Scientist: The target is a two-component system response regulator from Polaromonas: MRVKDTHHNTRKGHPSLKVFLVEDNVVLRNIIADALRDIPSVEVLFYADNEISATNWLSSNDSAWDLVVVDLHLKKGSGVGALSWCTTRRPEQRVVVLSGELTDAMRQKCLALRADAVFDKGTEMDDFLNYCKSLAA

The starting minibinder is: MSEIDKQIASLLAKAERALKKGKKFKKKVEDYAPKVGSKASKKKYRRLQIKMLISFNNHELFLDQAEELREIKAAQQ

Backbone model:
Amino acid sequence: MRVKDTHHNTRKGHPSLKVFLVEDNVVLRNIIADALRDIPSVEVLFYADNEISATNWLSSNDSAWDLVVVDLHLKKGSGVGALSWCTTRRPEQRVVVLSGELTDAMRQKCLALRADAVFDKGTEMDDFLNYCKSLAA
Amino acid sequence: MSEIDKQIASLLAKAERALKKGKKFKKKVEDYAPKVGSKASKKKYRRLQIKMLISFNNHELFLDQAEELREIKAAQQ
């Protein structure tokens, strides 16, 4: 479990967007994190590759994040479980699903668990990155 | 053919298509790698890598899902 140091770059006096990324493919996770870090005022503070690590961090750090990004297909545990941990959160906090092979049923379930947006990482990666840009702006 | 058999066949077909797509993007990544230098070319390289990795992950996902259905079918017998 790792927390990266805050990269303090407050444009016009507003704070960085603090991102927690739940993704179990290490190479893909690192590439997504690098893409996020290219966005001004975005910091990727924490990674988890399984439900237990994600929920442990979230339960201990409920005010430390602005955006949680969840992959539903985790080899250890369920991304749906991590998403359900986030149903009770502050109004400024956002939870986004970034996952492969989303069915309509899966999208409906994520929305019922209060996901703010749902993106297919195979076809909607650029939409996801643009969403993050809008949050950080 | 049972509904579960149809689902298994569909997943295996999706797995084959995902593998072919992964190999296609792998070649694009390999062909583009020596061209990486500027920030713009680095971003394009990254997007190709993402498409490749997602395709191979989908291949594995579909195979895993097909195997899960085969286990469910066997348990129902």

Colleague: Nothing here comes from an assay; all structures and effects on binding are a model's predictions.

Scientist: Does Arg46Ile make this binder stickier to the target?

Colleague: No, it is predicted to be less sticky. Arg46, on the binder's second helix, lies against the target's Ile31 and Ala35 and forms a salt bridge with its Asp38. With isoleucine, the binder has no reliable placement. A purely greasy side chain may suit this partly charged patch poorly. The starting design remains the parent sequence.

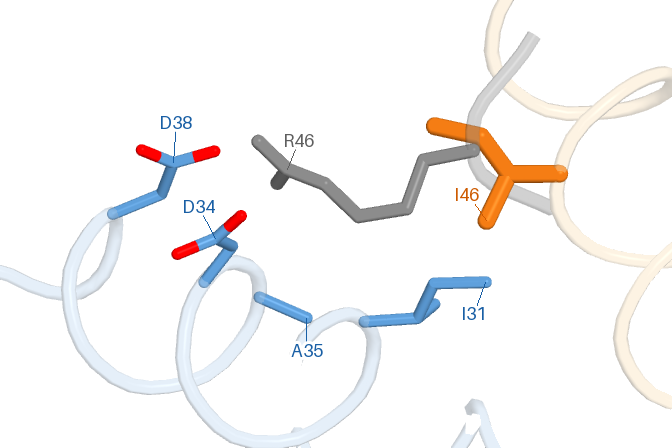
Arg46Ile, with the old side chain gray, the new one orange, and target residues Ile31, Asp34, Ala35 and Asp38 blue. Each close-up shows one of several predicted models, with close polar atoms joined by dashes; the text counts only contacts that most of the models share.

Scientist: Would Arg47Val/Asn58Tyr be considered an affinity-maturing change?

Colleague: No, it erodes predicted affinity severely. On the second helix, Arg47 only grazes the target's Asp126, while Asn58 hydrogen-bonds to the target's Glu101. The variant finds no convincing bound arrangement. A bulky ring may not fit where the small amide sits, but either swap could be responsible, and both are dropped.

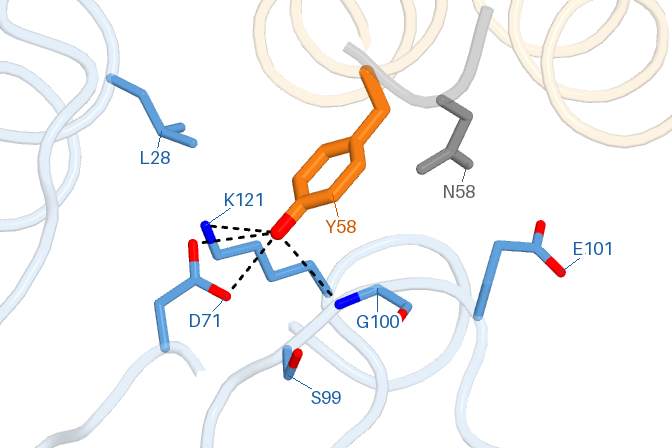
Asn58Tyr near target residues Gly100, Glu101 and Lys121.

Scientist: What's the binding outcome of Ile54Thr?

Colleague: A predicted improvement. Ile54, midway along the second helix, rests against the target's Lys121. Threonine keeps that contact and adds the neighbouring Gly122. A smaller, more polar side chain plausibly suits this loop, which offers charge and backbone groups. This variant becomes the parent sequence.

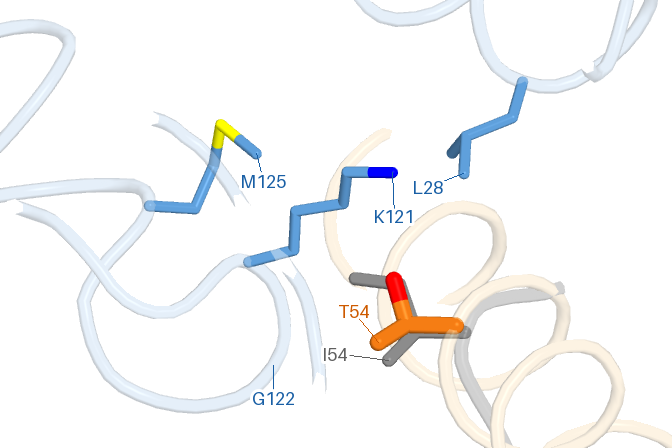
Ile54Thr among target residues Leu28, Lys121, Gly122 and Met125.

Scientist: Estimate whether Arg46Ser improves, impairs, or maintains binding.

Colleague: It is expected to maintain it. Arginine contacts the target's Ile31, Asp34 and Ala35 and pairs with its Asp38, whereas serine just brushes Ile31. The salt bridge therefore looks dispensable, at least with a polar replacement. The parent sequence stays as it is.

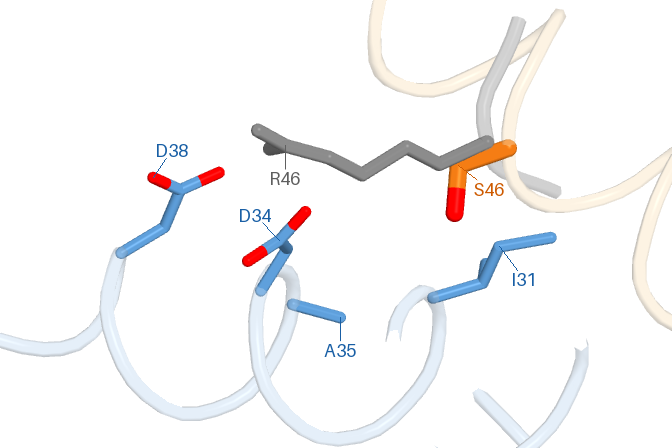
Arg46Ser opposite target residues Ile31, Asp34, Ala35 and Asp38.

Scientist: Does Arg46Gln/Asn57Asp make the binder stickier?

Colleague: Yes, stickier in the prediction, and both swaps are carried forward. Of arginine's target partners, glutamine keeps only Ile31. Further along the helix, Asp57 retains asparagine's hydrogen bond to the target's Asn25 and now also nestles against it, although it brings a negative charge near the target's Glu23. The binder's Lys51 gains a hydrogen bond to the target backbone at Gly122. These gains may outweigh the repulsion, but neither swap can be credited alone.

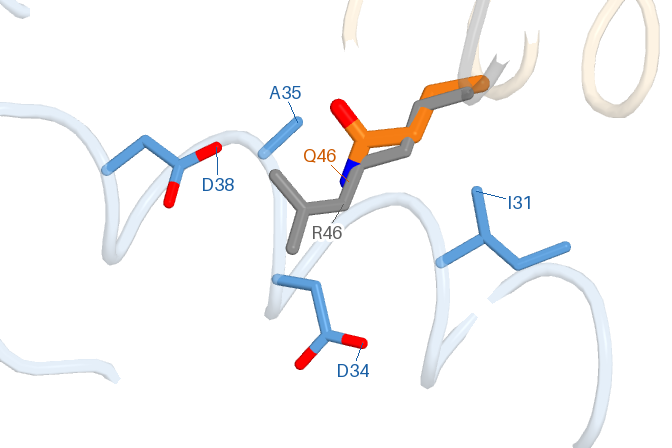
Arg46Gln beside target residues Ile31, Asp34, Ala35 and Asp38.

Scientist: Would Gln46Met/Leu53Trp mature affinity?

Colleague: No, modelled affinity erodes, so neither stays. Methionine trades glutamine's packing against the target's Ile31 for glancing contacts with Ile31, Ala35, Met125 and Leu129. Trp53 meets the target's Val27 and Leu28, as leucine does, while the binder's Leu61 loses the target's Glu101. The large ring might shift the helix, though the methionine could also be at fault.

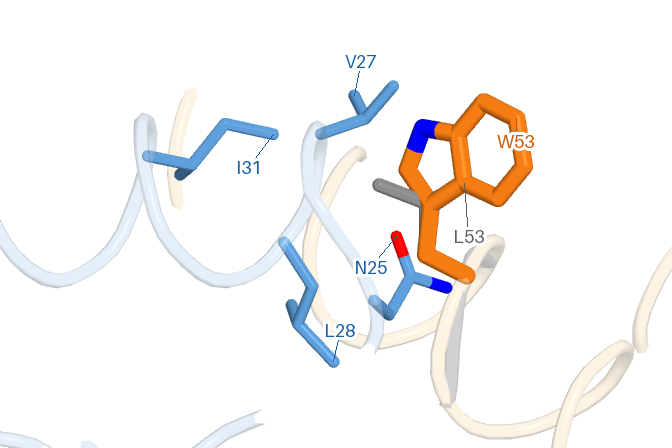
Leu53Trp with target residues Asn25, Val27, Leu28 and Ile31.

Scientist: What's the binding outcome of Lys42Arg?

Colleague: No meaningful shift is predicted. Neither residue at this second-helix position holds a steady target contact here. Elsewhere, the binder's Glu60 gains a salt bridge to the target's Lys75, while its Leu61 leaves the target's Glu101. The swap is not kept.

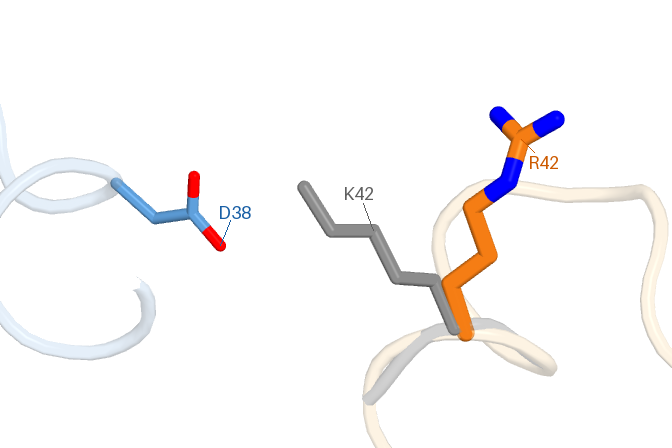
Lys42Arg and the target's Asp38.

Scientist: Would you expect Lys21Ala/Gln65Arg to improve, impair, or maintain binding?

Colleague: It likely maintains modelled binding. Position 21, on the first helix, engages the target in neither form. Arg65, on the second, skims the target's His73 and Glu101, where glutamine has no lasting contact. The binder's Lys51 also settles against the target's Gly122, and its Glu60 pairs with the target's Lys75, yet these additions bring no clear benefit. The parent sequence stands.

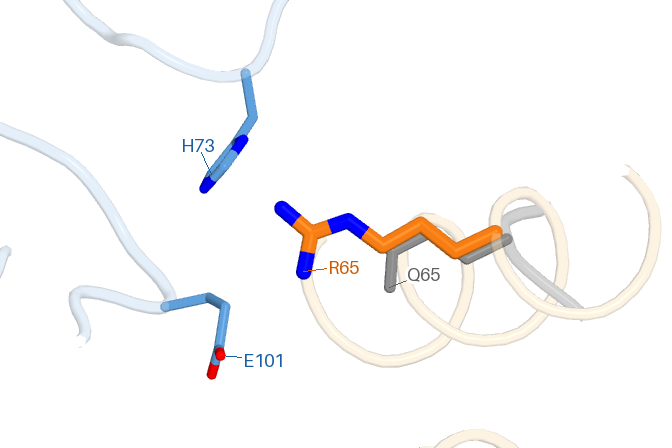
Gln65Arg near target residues His73 and Glu101.

Scientist: Is the binder stickier with Lys51Tyr/Asp57Thr?

Colleague: No, it is predicted to be far less sticky. Tyr51 lies against the target's Gly122 and Met125 but lacks lysine's hydrogen bond to the Gly122 backbone. Thr57 loses the hydrogen bond to the target's Asn25 and hardly reaches it. The binder's Thr54 gains contact with Gly122, while its Arg47 stops packing against the target's Asp126. Extra packing seemingly cannot replace those hydrogen bonds, and the pair is discarded.

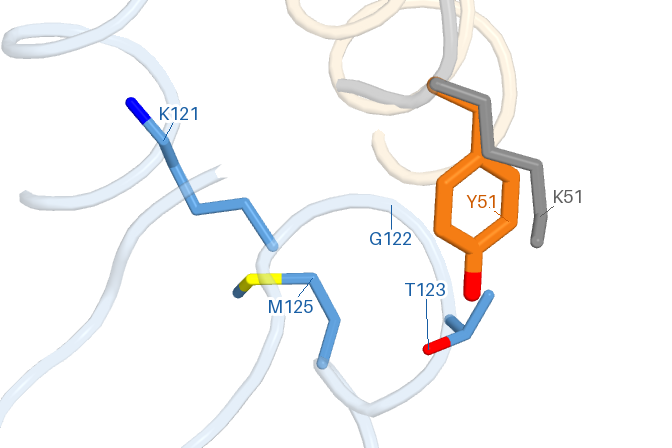
Lys51Tyr beside target residues Lys121, Gly122, Thr123 and Met125.

Scientist: Would Gln46Arg/Leu53Ile/Leu61Met count as affinity-maturing?

Colleague: No, computed affinity falls, and none is kept. Arg46 restores the salt bridge to the target's Asp38, and Met61 keeps leucine's target partners, His73 and Glu101. The binder's Asn58 also gains a hydrogen bond to Glu101. However, Ile53 holds the target's Leu28 without Val27, Lys51 loses its bond to the target's Gly122, and Thr54 leaves the target's Lys121. These central contacts may matter more than those gained.

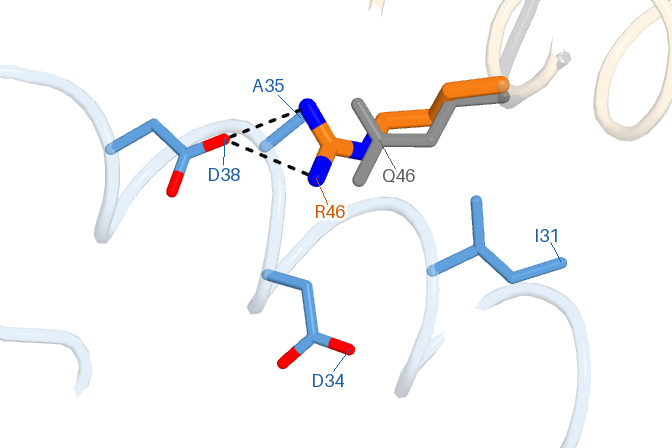
Gln46Arg facing target residues Ile31, Asp34, Ala35 and Asp38.

Scientist: What does Thr54Tyr/Phe62Asn do to binding?

Colleague: A large predicted reduction follows. In the parent sequence, Thr54 sits against the target's Lys121 and Phe62 against its Glu101; the variant cannot be placed with confidence. Tyrosine may crowd the target loop, or losing phenylalanine's broad surface may be costly. This round cannot separate them, and both are dropped.

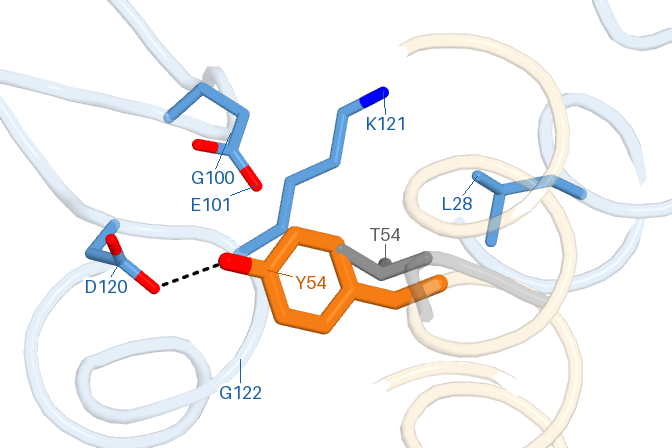
Thr54Tyr among target residues Leu28, Glu101, Lys121 and Gly122.

Scientist: Estimate whether Arg17Ala improves, impairs, or maintains binding.

Colleague: It is expected to maintain it. Position 17 is on the first helix, with no stable target contact as arginine or alanine. The binder's Lys51 and Asn58 pick up packing against the target's Gly122 and Glu101 respectively, but the parent sequence is unchanged.

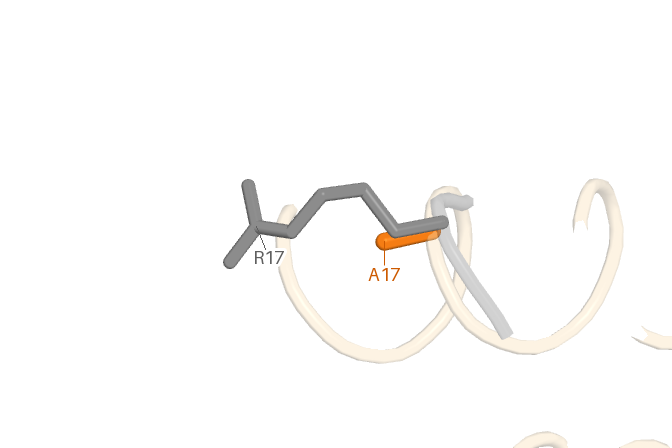
Arg17Ala, with no target residue close enough to draw.

Scientist: Does Lys42Tyr/Thr54Val make the binder stickier?

Colleague: No, less sticky as modelled, so both are set aside. Tyr42 grazes the target's Asp34, where lysine has no steady partner, and the binder's Lys39 pairs with the target's Asp38. Val54 keeps the target's Lys121 and adds Gly122, so the contacts don't explain the decline. Valine resembles threonine without the hydroxyl, which, together with the isoleucine result, suggests polarity helps at 54. The tyrosine could contribute too.

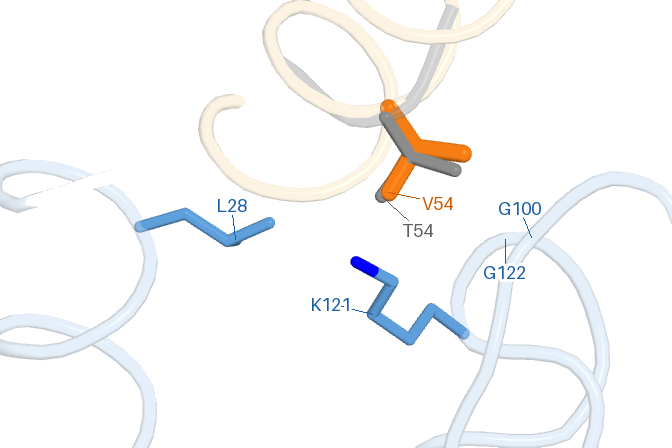
Thr54Val with target residues Leu28, Gly100, Lys121 and Gly122.

Scientist: Would Arg17Ala/Lys21Ala/Lys43Ala be an affinity-maturing change?

Colleague: Yes, it matures predicted affinity, and all three enter the parent sequence. Positions 17 and 21 have no steady target contact before or after, and Ala43, on the second helix, gives up lysine's faint touch on the target's Asp126. The binder's Ile50 now reaches the target's Lys121, and its Lys51 lies against Gly122. The benefit looks indirect, perhaps from alanine's preference for helices or from reduced positive charge. Arg17Ala alone is neutral, and no single swap can take the credit.

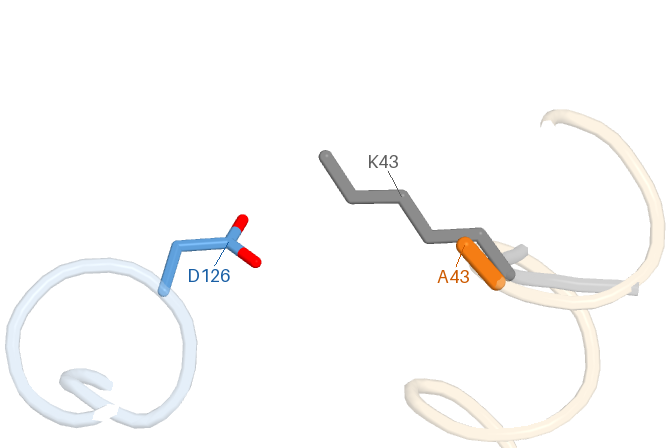
Lys43Ala and the target's Asp126.

Scientist: What's the binding outcome of Ile50Asn/Leu53Pro/Asn58Asp?

Colleague: A steep computed reduction, with no trustworthy bound structure. In the parent sequence, Ile50 fits among the target's Leu28, Ile31, Lys121 and Met125, Leu53 covers its Val27 and Leu28, and Asn58 brushes its Gly100 and Glu101. Each swap could hurt: asparagine puts a polar group in a greasy patch, proline disrupts helices, and aspartate faces a like charge. None is retained.

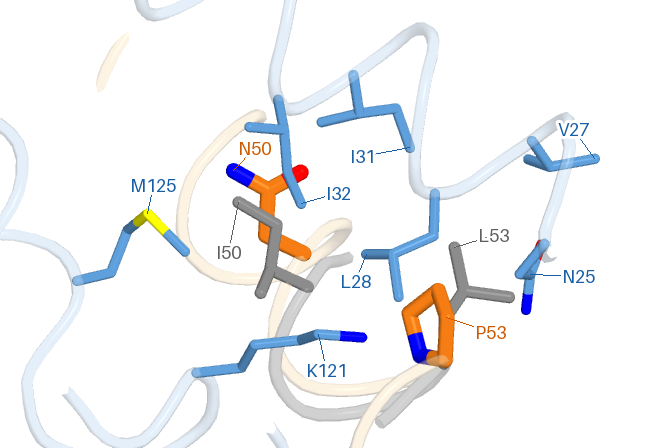
Ile50Asn/Leu53Pro laid onto the parent sequence's pose, with target residues Val27, Leu28, Ile31, Lys121 and Met125.

Scientist: Is Tyr45Ser likely to improve, impair, or maintain binding?

Colleague: To maintain it, by the prediction. Although on the second helix, neither residue steadily engages the target. The target's Asp34 gains a salt bridge from the binder's Lys42 and a hydrogen bond from its Gln46, apparently to little effect. Tyrosine stays.

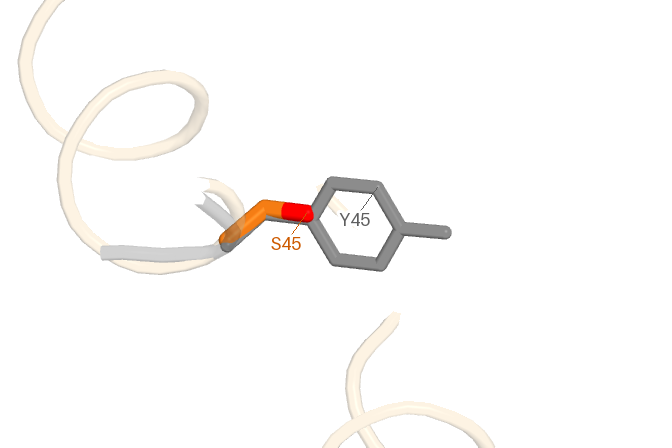
Tyr45Ser, with no target residue near enough to show.

Scientist: Does Lys42His/Asn58Asp/Glu60Gly make the binder stickier?

Colleague: No, it is modelled as less sticky and is not carried forward. Lys42 pairs with the target's Asp38 in the current parent sequence, and histidine loses that bridge. Asp58 replaces a light neutral contact with a negative charge beside the target's Glu101. Gly60 gives up a slight touch on the target's Lys75 and may loosen the helix. Any of these could contribute.

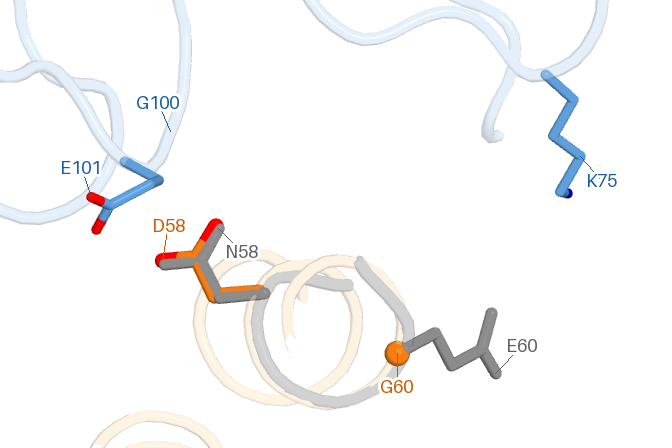
Asn58Asp/Glu60Gly near target residues Lys75, Gly100 and Glu101.

Scientist: Would Pro34Lys/Asp64Thr/Gln65Trp mature affinity?

Colleague: No, predicted affinity stays flat, and the parent sequence holds. Positions 34, on the first helix, and 64, on the second, have no steady target partners either way. Unlike glutamine, Trp65 leans on the target's His73 and Glu101, and the binder's Lys42 and Gln46 gain polar links to the target's Asp34. More contact at the ends of the interface seems to add little.

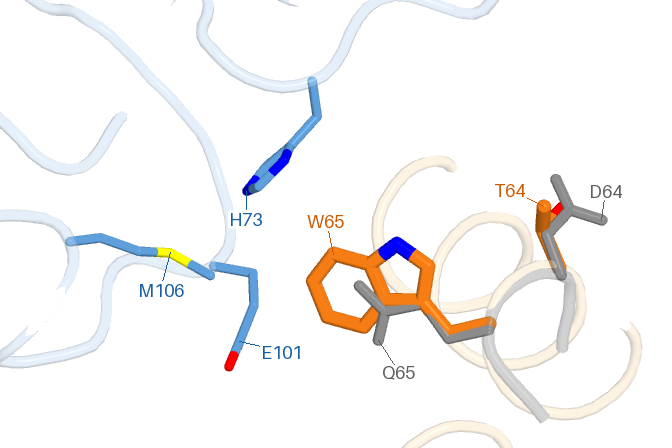
Gln65Trp/Asp64Thr with target residues His73, Glu101 and Met106.

Scientist: Which design comes out best overall?

Colleague: The one carrying Arg17Ala/Lys21Ala/Lys43Ala/Arg46Gln/Ile54Thr/Asn57Asp. It is predicted to bind far better than the start, with a confidently modelled interface. Its sequence is: MSEIDKQIASLLAKAEAALKAGKKFKKKVEDYAPKVGSKASKAKYQRLQIKMLTSFDNHELFLDQAEELREIKAAQQ

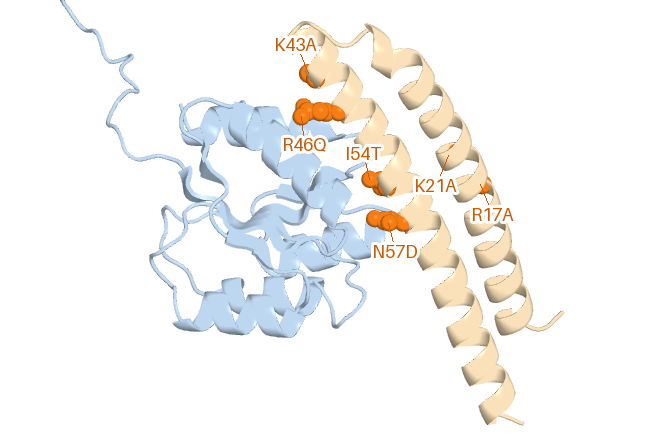
The final complex, with the target pale blue, the binder pale orange, and side chains that differ from the start as orange spheres.

Scientist: So what does this target want from a binder?

Colleague: The predictions favor one helix presenting a hydrophobic centre with polar contacts beside it. The binder's Ile50 and Leu53 cover the target's Val27, Leu28, Ile31 and Met125, with Gln46 and Gln49 also meeting Ile31. Position 54 does best with small, polar threonine against the target's Lys121. Hydrogen-bonding side chains appear valuable at 51 and 57, where lysine reaches the target's Gly122 backbone and aspartate its Asn25.

At one end, the binder's Leu61 and Phe62 supply nonpolar surface against the target's Glu101, with Leu61 also meeting His73. At the other, its Lys42 and Arg47 pair with the target's Asp38 and Asp126. Position 46 seems to prefer a polar residue without needing a salt bridge, and alanines at 17, 21 and 43 are favored as a group.

The predictions argue against greasy residues at 46 or 54, a polar residue at 50, replacing Leu53, giving up the hydrogen bonds at 51 and 57, tyrosine or aspartate at 58, and proline or glycine within the binding helix. Most of those cautions come from combined swaps, so the blame on any one position is an inference.